Engineer: The target is MAD2A, a protein of the mitotic spindle assembly checkpoint, and the binder is a 115-residue nanobody.

Target sequence: MAKQAVRDQQGITLRGSAEIVAEFFSYGINSILYQRGIYPPETFTRVQKYGLTLLVTTDSELKNYLNNVVEQMKEWLCKCLVQRLVVVISSIESNEVLERWQFDIECDKTAKDESVPREKSQKAIQDEIRSVIRQITATVTFLPLLETACAFDLLIYTDKDLAVPEKWEESGPQFIANSEEVRLRSFTTTIHKVNSMVAYKIPFP

Starting nanobody: QLQLVESGGGLVQAGGSMRLSCAASRNIFPYQRGWHRQAPGKQRELVAKIALVNSVYADSVKGRFTISRDNTKNTVYLQMNSLKVEDTAVYYCAAYLRATRQTYWGQGTQVTVSS

This is the structural model for those sequences.
């Protein structure tokens, strides 16, 4: 009986933190794609995560793409090399950027010393992540309708000296003319902190 | 770096069908991909474009042409049915990369529709 509580007080490692953050991006990106109608709703299935019912894709090509991005993110997070992940939503016809979800990532580089663990309960981290995901869902209800066929792109910004893997492209900023921004809640594992926002084009200039 | 190679063009009679293929030199799943065409003396025009599950078509080809993709082969297709003489053109495969804001073009394949 008493031994089960001890494991919840073990510290967070850099690798453990990277796994938590990468997992958040997997579910967060799926939520955005579902809620914004970028992929058809019938291609998503319900799962239980973070104490919520969330939607995740069943399309094998999208699943493989997201898994590859998330695995690369995990590797870079373990090295404190990631600065930002951006989901860009654009018009297929005009290539105009209509909406941008931005996740800024701060990393405590002193956590590379894995002999000094950081302490925060898994439940506390999960509660913060749940709050961010709920806010994504709530924020979507106030965004302008996407009235044209849209595409999405995932852009990851890393430290400037990082060699770009062969299957990746270097990216510049993706700005939205005449936009509004909404800052969302943050979460932290004590090692990585994720600050979230969405920017969107104002439909009535 | 990214290379696109079209195939499948040629001569076909009006009312016939033809399928164009465009192979990419590497996996380009996140790229928006499409077909453009240029008839003699005219400017290049969009024929069809696909991203994810969403597709857009020029009005002149709606209901006759279908764009599709096979990402396991890094290939996009244009199925052209009920072809008309006015569909005669050089057809170009295109891929748009958001990250660099660049469009990559193939060399083109000739499609000739005879009456």
């Amino acid at each position: 009986m008493a031994k089960q509580a001890v494991r919840d007080q073990q510290g967070i490692t850099l690798r453990g933190s990277a796994e938590i953050v990468a997992e958040f991006f997997s579910y967060g990106i799926n939520s955005i794609l579902y809620q914004r109608g970028i992929y058809p709703p019938e291609t998503f299935t319900r799962v239980q995560k973070y104490g919520l019912t969330l939607l995740v894709t069943t399309d094998s090509e999208l699943k493989n793409y997201l898994n590859n991005v998330v695995e690369q993110m995990k590797e870079w997070l373990c090295k404190c090399l990631v600065q930002r992940l951006v989901v860009v939503i654009s018009s297929i016809e005009s290539n105009e950027v209509l909406e941008r979800w931005q996740f800024d990532i701060e990393c405590d580089k002193t956590a590379k010393d894995e002999s000094v663990p950081r302490e925060k309960s898994q439940k506390a981290i999960q509660d913060e992540i749940r709050s961010v995901i709920r806010q994504i869902t709530a924020t979507v209800t106030f965004l302008p309708l996407l009235e044209t066929a849209c595409a999405f792109d995932l852009l990851i910004y890393t430290d400037k000296d990082l060699a770009v893997p062969e299957k990746w492209e270097e990216s510049g900023p993706q700005f939205i003319a005449n936009s509004e921004e909404v800052r969302l809640r943050s979460f932290t594992t004590t090692i990585h902190k994720v600050n979230s926002m969405v920017a969107y084009k104002i439909p009535f200039p | 770096q990214l290379q696109l190679v079209e195939s499948g063009g040629g001569l076909v009679q009006a009312g016939g069908s033809m399928r164009l293929s465009c192979a990419a030199s590497r996996n380009i799943f996140p790229y928006q991909r499409g077909w453009h065409r240029q008839a003699p003396g005219k400017q290049r025009e969009l024929v069809a474009k696909i991203a994810l599950v969403n597709s857009v078509y020029a009005d002149s080809v709606k209901g006759r042409f279908t764009i599709s993709r096979d990402n396991t082969k890094n290939t996009v297709y244009l199925q052209m049915n009920s072809l008309k003489v006015e569909d005669t053109a050089v057809y170009y495969c295109a891929a748009y990369l958001r990250a660099t804001r660049q469009t990559y073009w193939g060399q083109g394949t000739q499609v000739t529709v005879s009456s």

Where does the nanobody sit?

Analyst: The target's site spans helix residues E61 and Y65, strand residues including V88, S90 and C150 to D153, and loops around I38, I92 and S171. Numbering is sequential along each chain, rather than by an antibody scheme. All structures and outcomes here are computed predictions, and real binding may differ. Each trial is compared with the parent, the best design so far.

Engineer: Is binding to the target enhanced by K49L+Y96E?

Analyst: No, it is predicted to be greatly diminished. In CDR2, K49 lies against target I92 and hydrogen-bonds to its backbone and to target N95, while Y96 in CDR3 has no consistent contact. The variant cannot be placed reliably. Leucine cannot make lysine's side-chain hydrogen bonds, but either replacement could be responsible.

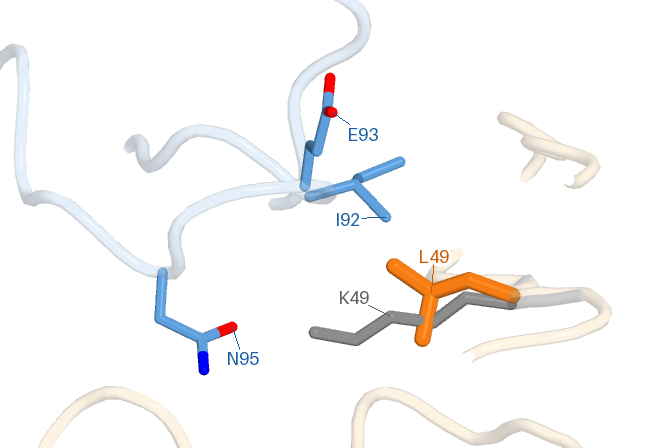
K49L laid onto the parent's pose near target I92, E93 and N95, with the old side chain gray, the new one orange and target residues blue. Dashes in these pictures mark polar contacts in a single prediction; some don't hold up in repeat predictions, and the text doesn't count them.

Engineer: Would L52N+A99R bind better or worse than the parent?

Analyst: Far better, by prediction, and it becomes the parent. In CDR2, N52 keeps leucine's contacts with target Y39 and F152, adds A151 and hydrogen-bonds to the F152 backbone. In CDR3, A99 touches only target S171, whereas the longer arginine also reaches L155 and W168 and bonds to the K167 backbone. Binder F29 gains target L62, while binder A51 loses target A151. Either replacement may contribute.

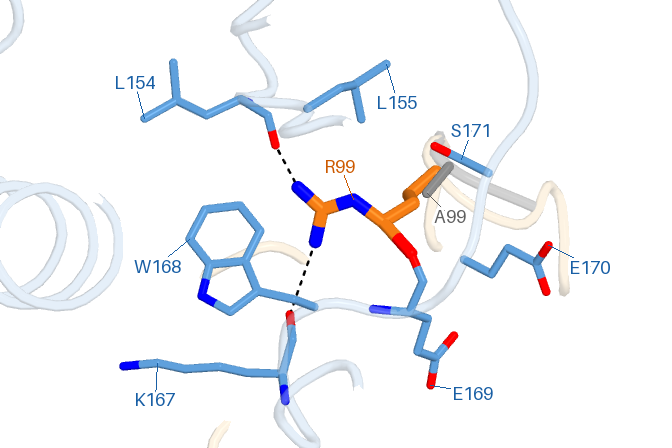
A99R with target L155, K167, W168 and S171.

Engineer: What's the binding verdict on R98H?

Analyst: Unfavorable: weaker predicted binding. R98 in CDR3 rests against target V88, forms a salt bridge with D153 and hydrogen-bonds to S90, Q174 and the N95 backbone. Histidine touches target V97 and still bonds to Q174, but loses the rest, probably because it is shorter and mostly uncharged.

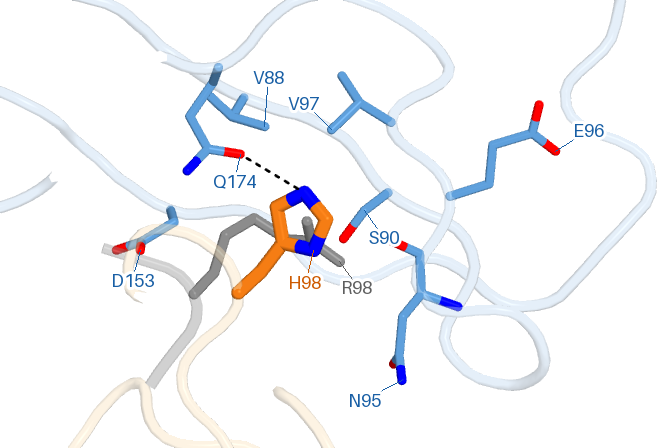
R98H among target V88, S90, N95, V97, D153 and Q174.

Engineer: Does N54V enhance binding?

Analyst: No, predicted binding falls sharply. N54 in CDR2 hydrogen-bonds to the target backbone at I38 and C150, and with valine no dependable pose emerges. A nonpolar side chain cannot supply those bonds, which likely explains the loss.

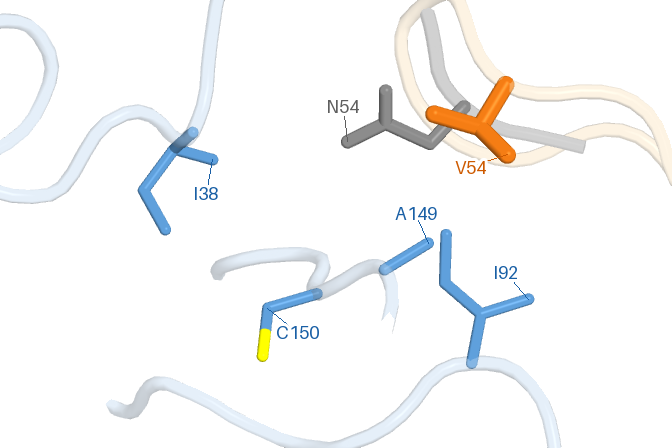
N54V beside target I38, I92, A149 and C150.

Engineer: Would R98Y bind better or worse?

Analyst: Far worse in the prediction, with no trustworthy placement on the target. Tyrosine can hydrogen-bond, but its rigid, neutral ring presumably cannot reproduce arginine's links to target S90, N95 and the negatively charged D153.

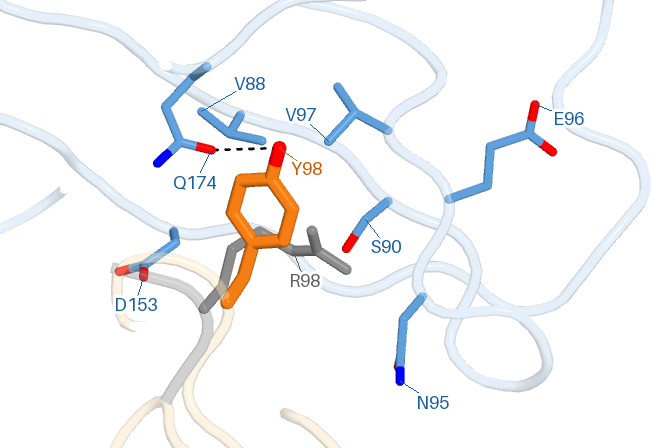
R98Y with target V88, S90, N95 and D153.

Engineer: What's the verdict on N54W?

Analyst: Unfavorable: binding is expected to weaken. Tryptophan keeps a hydrogen bond to the target's I38 backbone and leans on I92 and A149, but loses the C150 bond. Binder N52 also lets go of target A151 and F152, and new contacts elsewhere do not compensate. Retaining a hydrogen-bond donor may be why tryptophan costs less than valine.

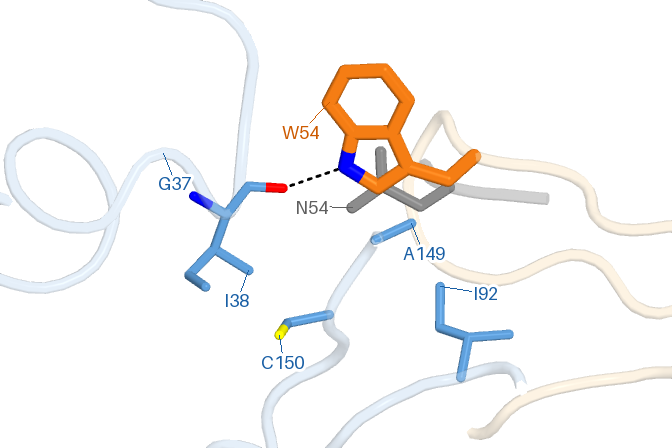
N54W near target I38, I92, A149 and C150.

Engineer: Is binding enhanced by N52G?

Analyst: No, it is essentially unaltered in the prediction, so the parent keeps N52. Glycine only grazes target Y39, giving up A151 and F152, while binder Q32 picks up target A151 and binder V53 meets target P40. These may compensate, or the asparagine's contacts may simply be worth little.

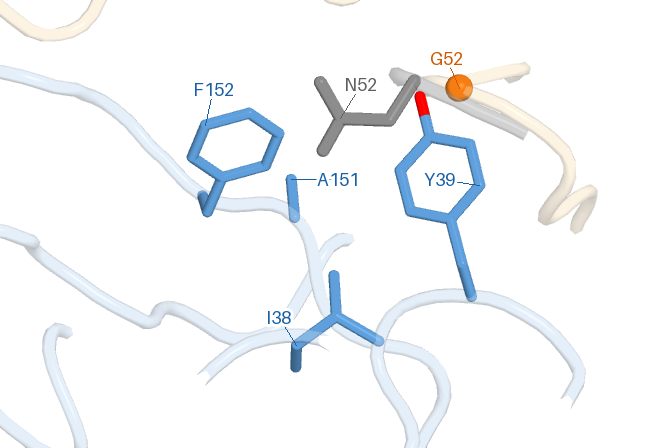
N52G beside target Y39, A151 and F152.

Engineer: Would R99S bind better or worse than the parent?

Analyst: Worse, as modelled. Serine's backbone bonds to target Q174, but arginine's contacts with target L155, K167, W168 and S171 disappear. Reach seems to matter here. Given the tolerance at binder position 52, this suggests that A99R supplies much of the earlier paired gain.

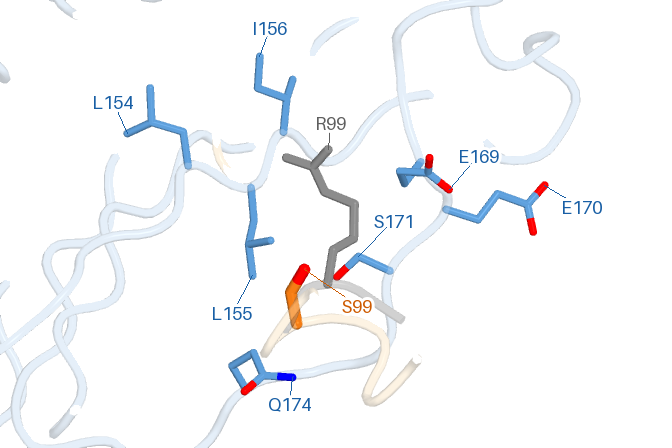
R99S with target L155, S171 and Q174.

Engineer: What's the binding verdict on R33I?

Analyst: Favorable: stronger predicted binding, and this variant becomes the parent. Neither arginine nor isoleucine at this CDR1 position touches the target consistently, so the contacts do not explain the gain.

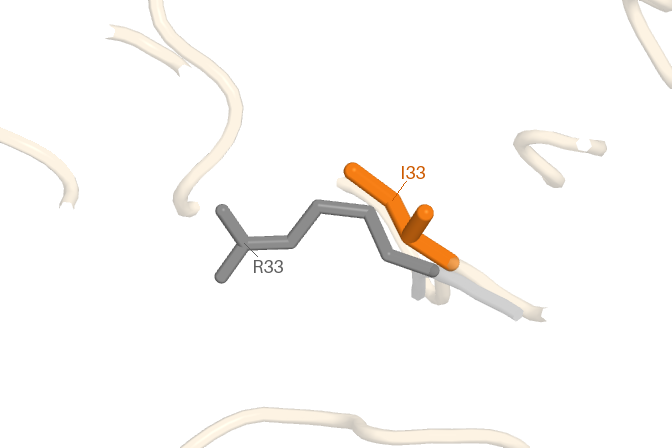
R33I, with no target residue close enough to be drawn.

Engineer: Does F29Y+R99W enhance binding?

Analyst: No, computed binding is greatly diminished. In the parent, F29 in CDR1 lies against target E61, L62 and Y65, and R99 against target L155, W168 and S171. The variant has no reliable pose. An added hydroxyl might disturb the helix contact, or a bulky ring might fit poorly where flexible arginine lies, but the trial cannot separate them.

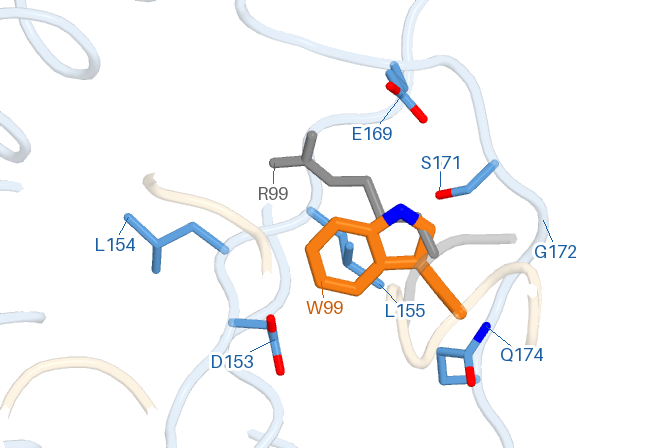
R99W laid onto the parent's pose near target L155, S171 and Q174.

Engineer: Would R98H bind better or worse now that the parent carries I33?

Analyst: Far worse, by prediction. Histidine touches target V97 and W168, with neither the D153 salt bridge nor arginine's hydrogen bonds. This time it also lacks any bond to target Q174, which may account for the larger penalty.

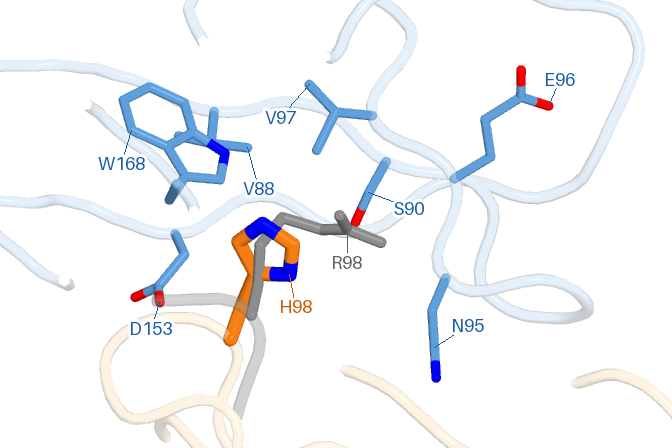
R98H among target S90, N95, V97, D153 and W168.

Engineer: What's the verdict on N54I?

Analyst: Unfavorable: much weaker predicted binding, with no settled placement. Like valine, isoleucine is branched near the backbone and nonpolar, so it probably leaves the target backbone at I38 and C150 without a hydrogen-bond partner.

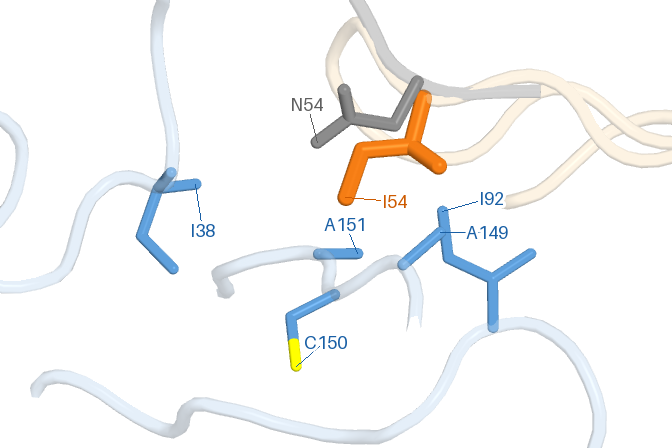
N54I laid onto the parent's pose near target I38, I92 and C150.

Engineer: Is binding enhanced by K49H?

Analyst: No, it is expected to drop steeply, and the pose becomes uncertain. Histidine probably lacks the reach and flexibility to lie along target I92 while bonding to its backbone and to N95. Here, replacing K49 alone is enough for a large loss.

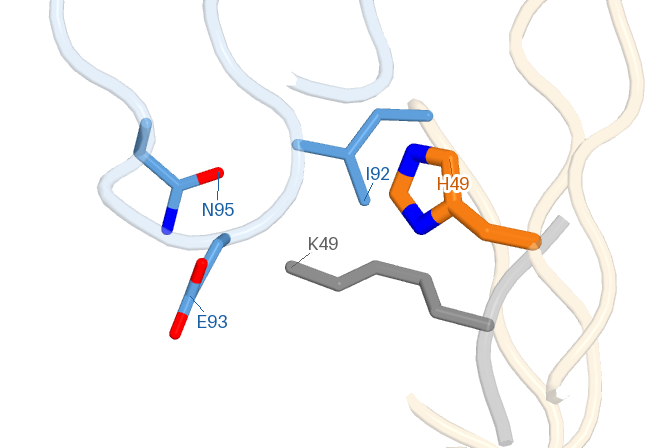
K49H beside target I92, E93 and N95.

Engineer: Would R98K bind better or worse than the parent?

Analyst: Far worse, as computed. Lysine keeps only the hydrogen bond to the target's N95 backbone, losing V88, S90, D153 and Q174. Positive charge alone seems insufficient, probably because arginine's broad, flat guanidinium group can bridge partners that lysine's compact tip cannot.

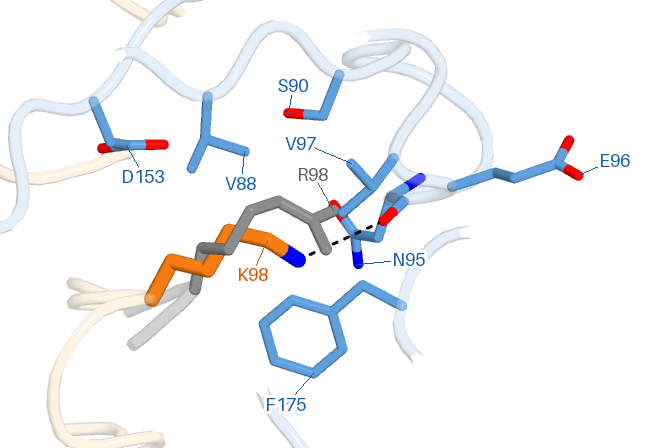
R98K with target V88, S90, N95 and D153.

Engineer: What's the binding verdict on P30T?

Analyst: Favorable: binding is predicted to strengthen, and the replacement is carried forward. P30 in CDR1 touches target Y65 in the starting design, but in this parent only brushes target D153. Threonine sits against Y65, and binder R98 gains a hydrogen bond to the target's P173 backbone. Releasing proline's constraint while keeping a small side chain may help the loop meet the helix.

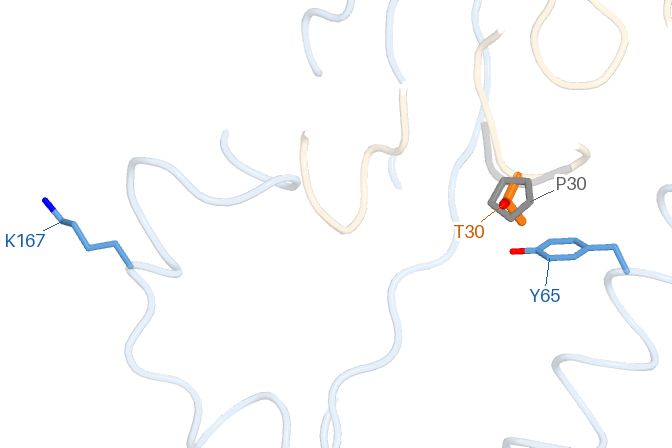
P30T with target Y65 and K167.

Engineer: Does T30G enhance binding?

Analyst: No, modelled binding is diminished. Glycine loses target Y65 and only skims D153. Binder N52 also loses its Y39 and A151 contacts and its F152 backbone bond on the target, though binder A51 gains A151. Flexibility alone appears insufficient without a side chain to meet the tyrosine ring.

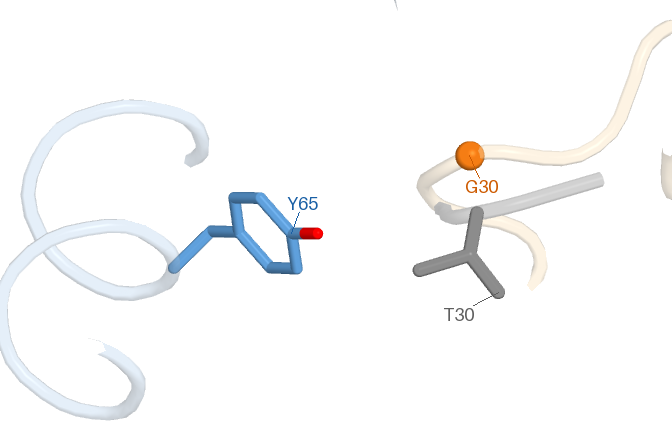
T30G beside target Y65.

Engineer: Would S55V bind better or worse?

Analyst: Worse, according to the prediction. Serine and valine at this CDR2 position both make only glancing contact with target A149, so the contacts leave the loss unexplained.

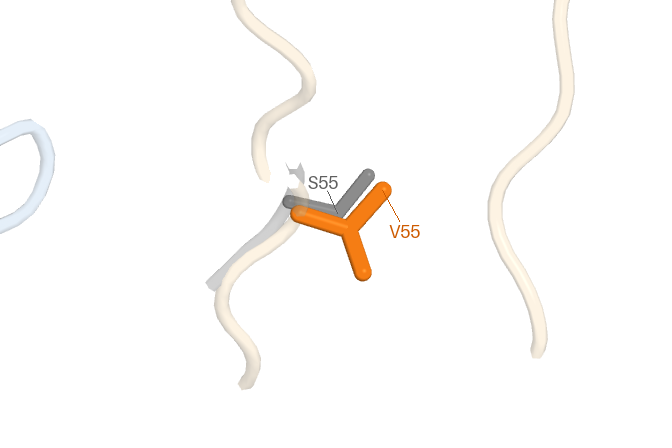
S55V, with no target residue near enough to be drawn.

Engineer: What's the verdict on V56R+R98S?

Analyst: Unfavorable: much weaker predicted binding, without a credible pose. V56 in CDR2 makes a hydrophobic contact with target I92, which a long, charged arginine may suit poorly. Serine is probably too short to span target S90, N95, D153 and P173 as R98 does. The other trials at position 98 suggest that R98S could be enough, but neither replacement is isolated.

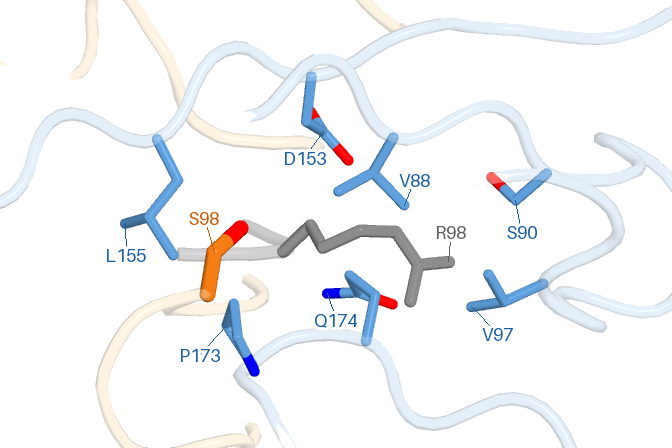
R98S among target V88, S90, D153 and P173.

Engineer: Which design ranks best overall?

Analyst: The one carrying P30T+R33I+L52N+A99R. It is predicted to bind far better than the start, and its interface is modelled with confidence.

Final sequence: QLQLVESGGGLVQAGGSMRLSCAASRNIFTYQIGWHRQAPGKQRELVAKIANVNSVYADSVKGRFTISRDNTKNTVYLQMNSLKVEDTAVYYCAAYLRRTRQTYWGQGTQVTVSS

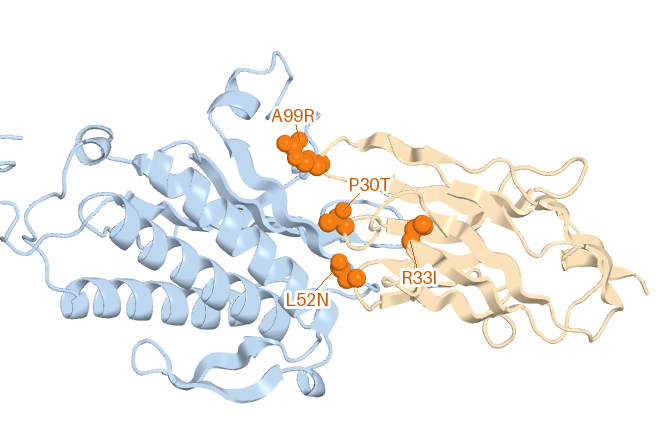
The final complex, with the target pale blue, the binder pale orange and side chains that differ from the start as orange spheres.

Engineer: What does this target want from a binder?

Analyst: The predictions favor precisely placed polar side chains. Binder position 98 needs arginine to pair with target D153 and bond to S90 and the N95 backbone. Position 49 favors lysine along target I92 and N95, and position 54 favors asparagine against the target backbone at I38 and C150.

Around these, the predictions prefer a long arginine at binder position 99 against target L155, threonine at 30 against target Y65 and, for unclear reasons, isoleucine at 33 and serine at 55. Binder F29 and V56 provide hydrophobic contacts, though neither is tested alone, and position 52 tolerates glycine. They argue against branched nonpolar residues or tryptophan at 54, histidine at 49, trimming the side chain at 30 or 99, and every replacement tried at 98, even lysine.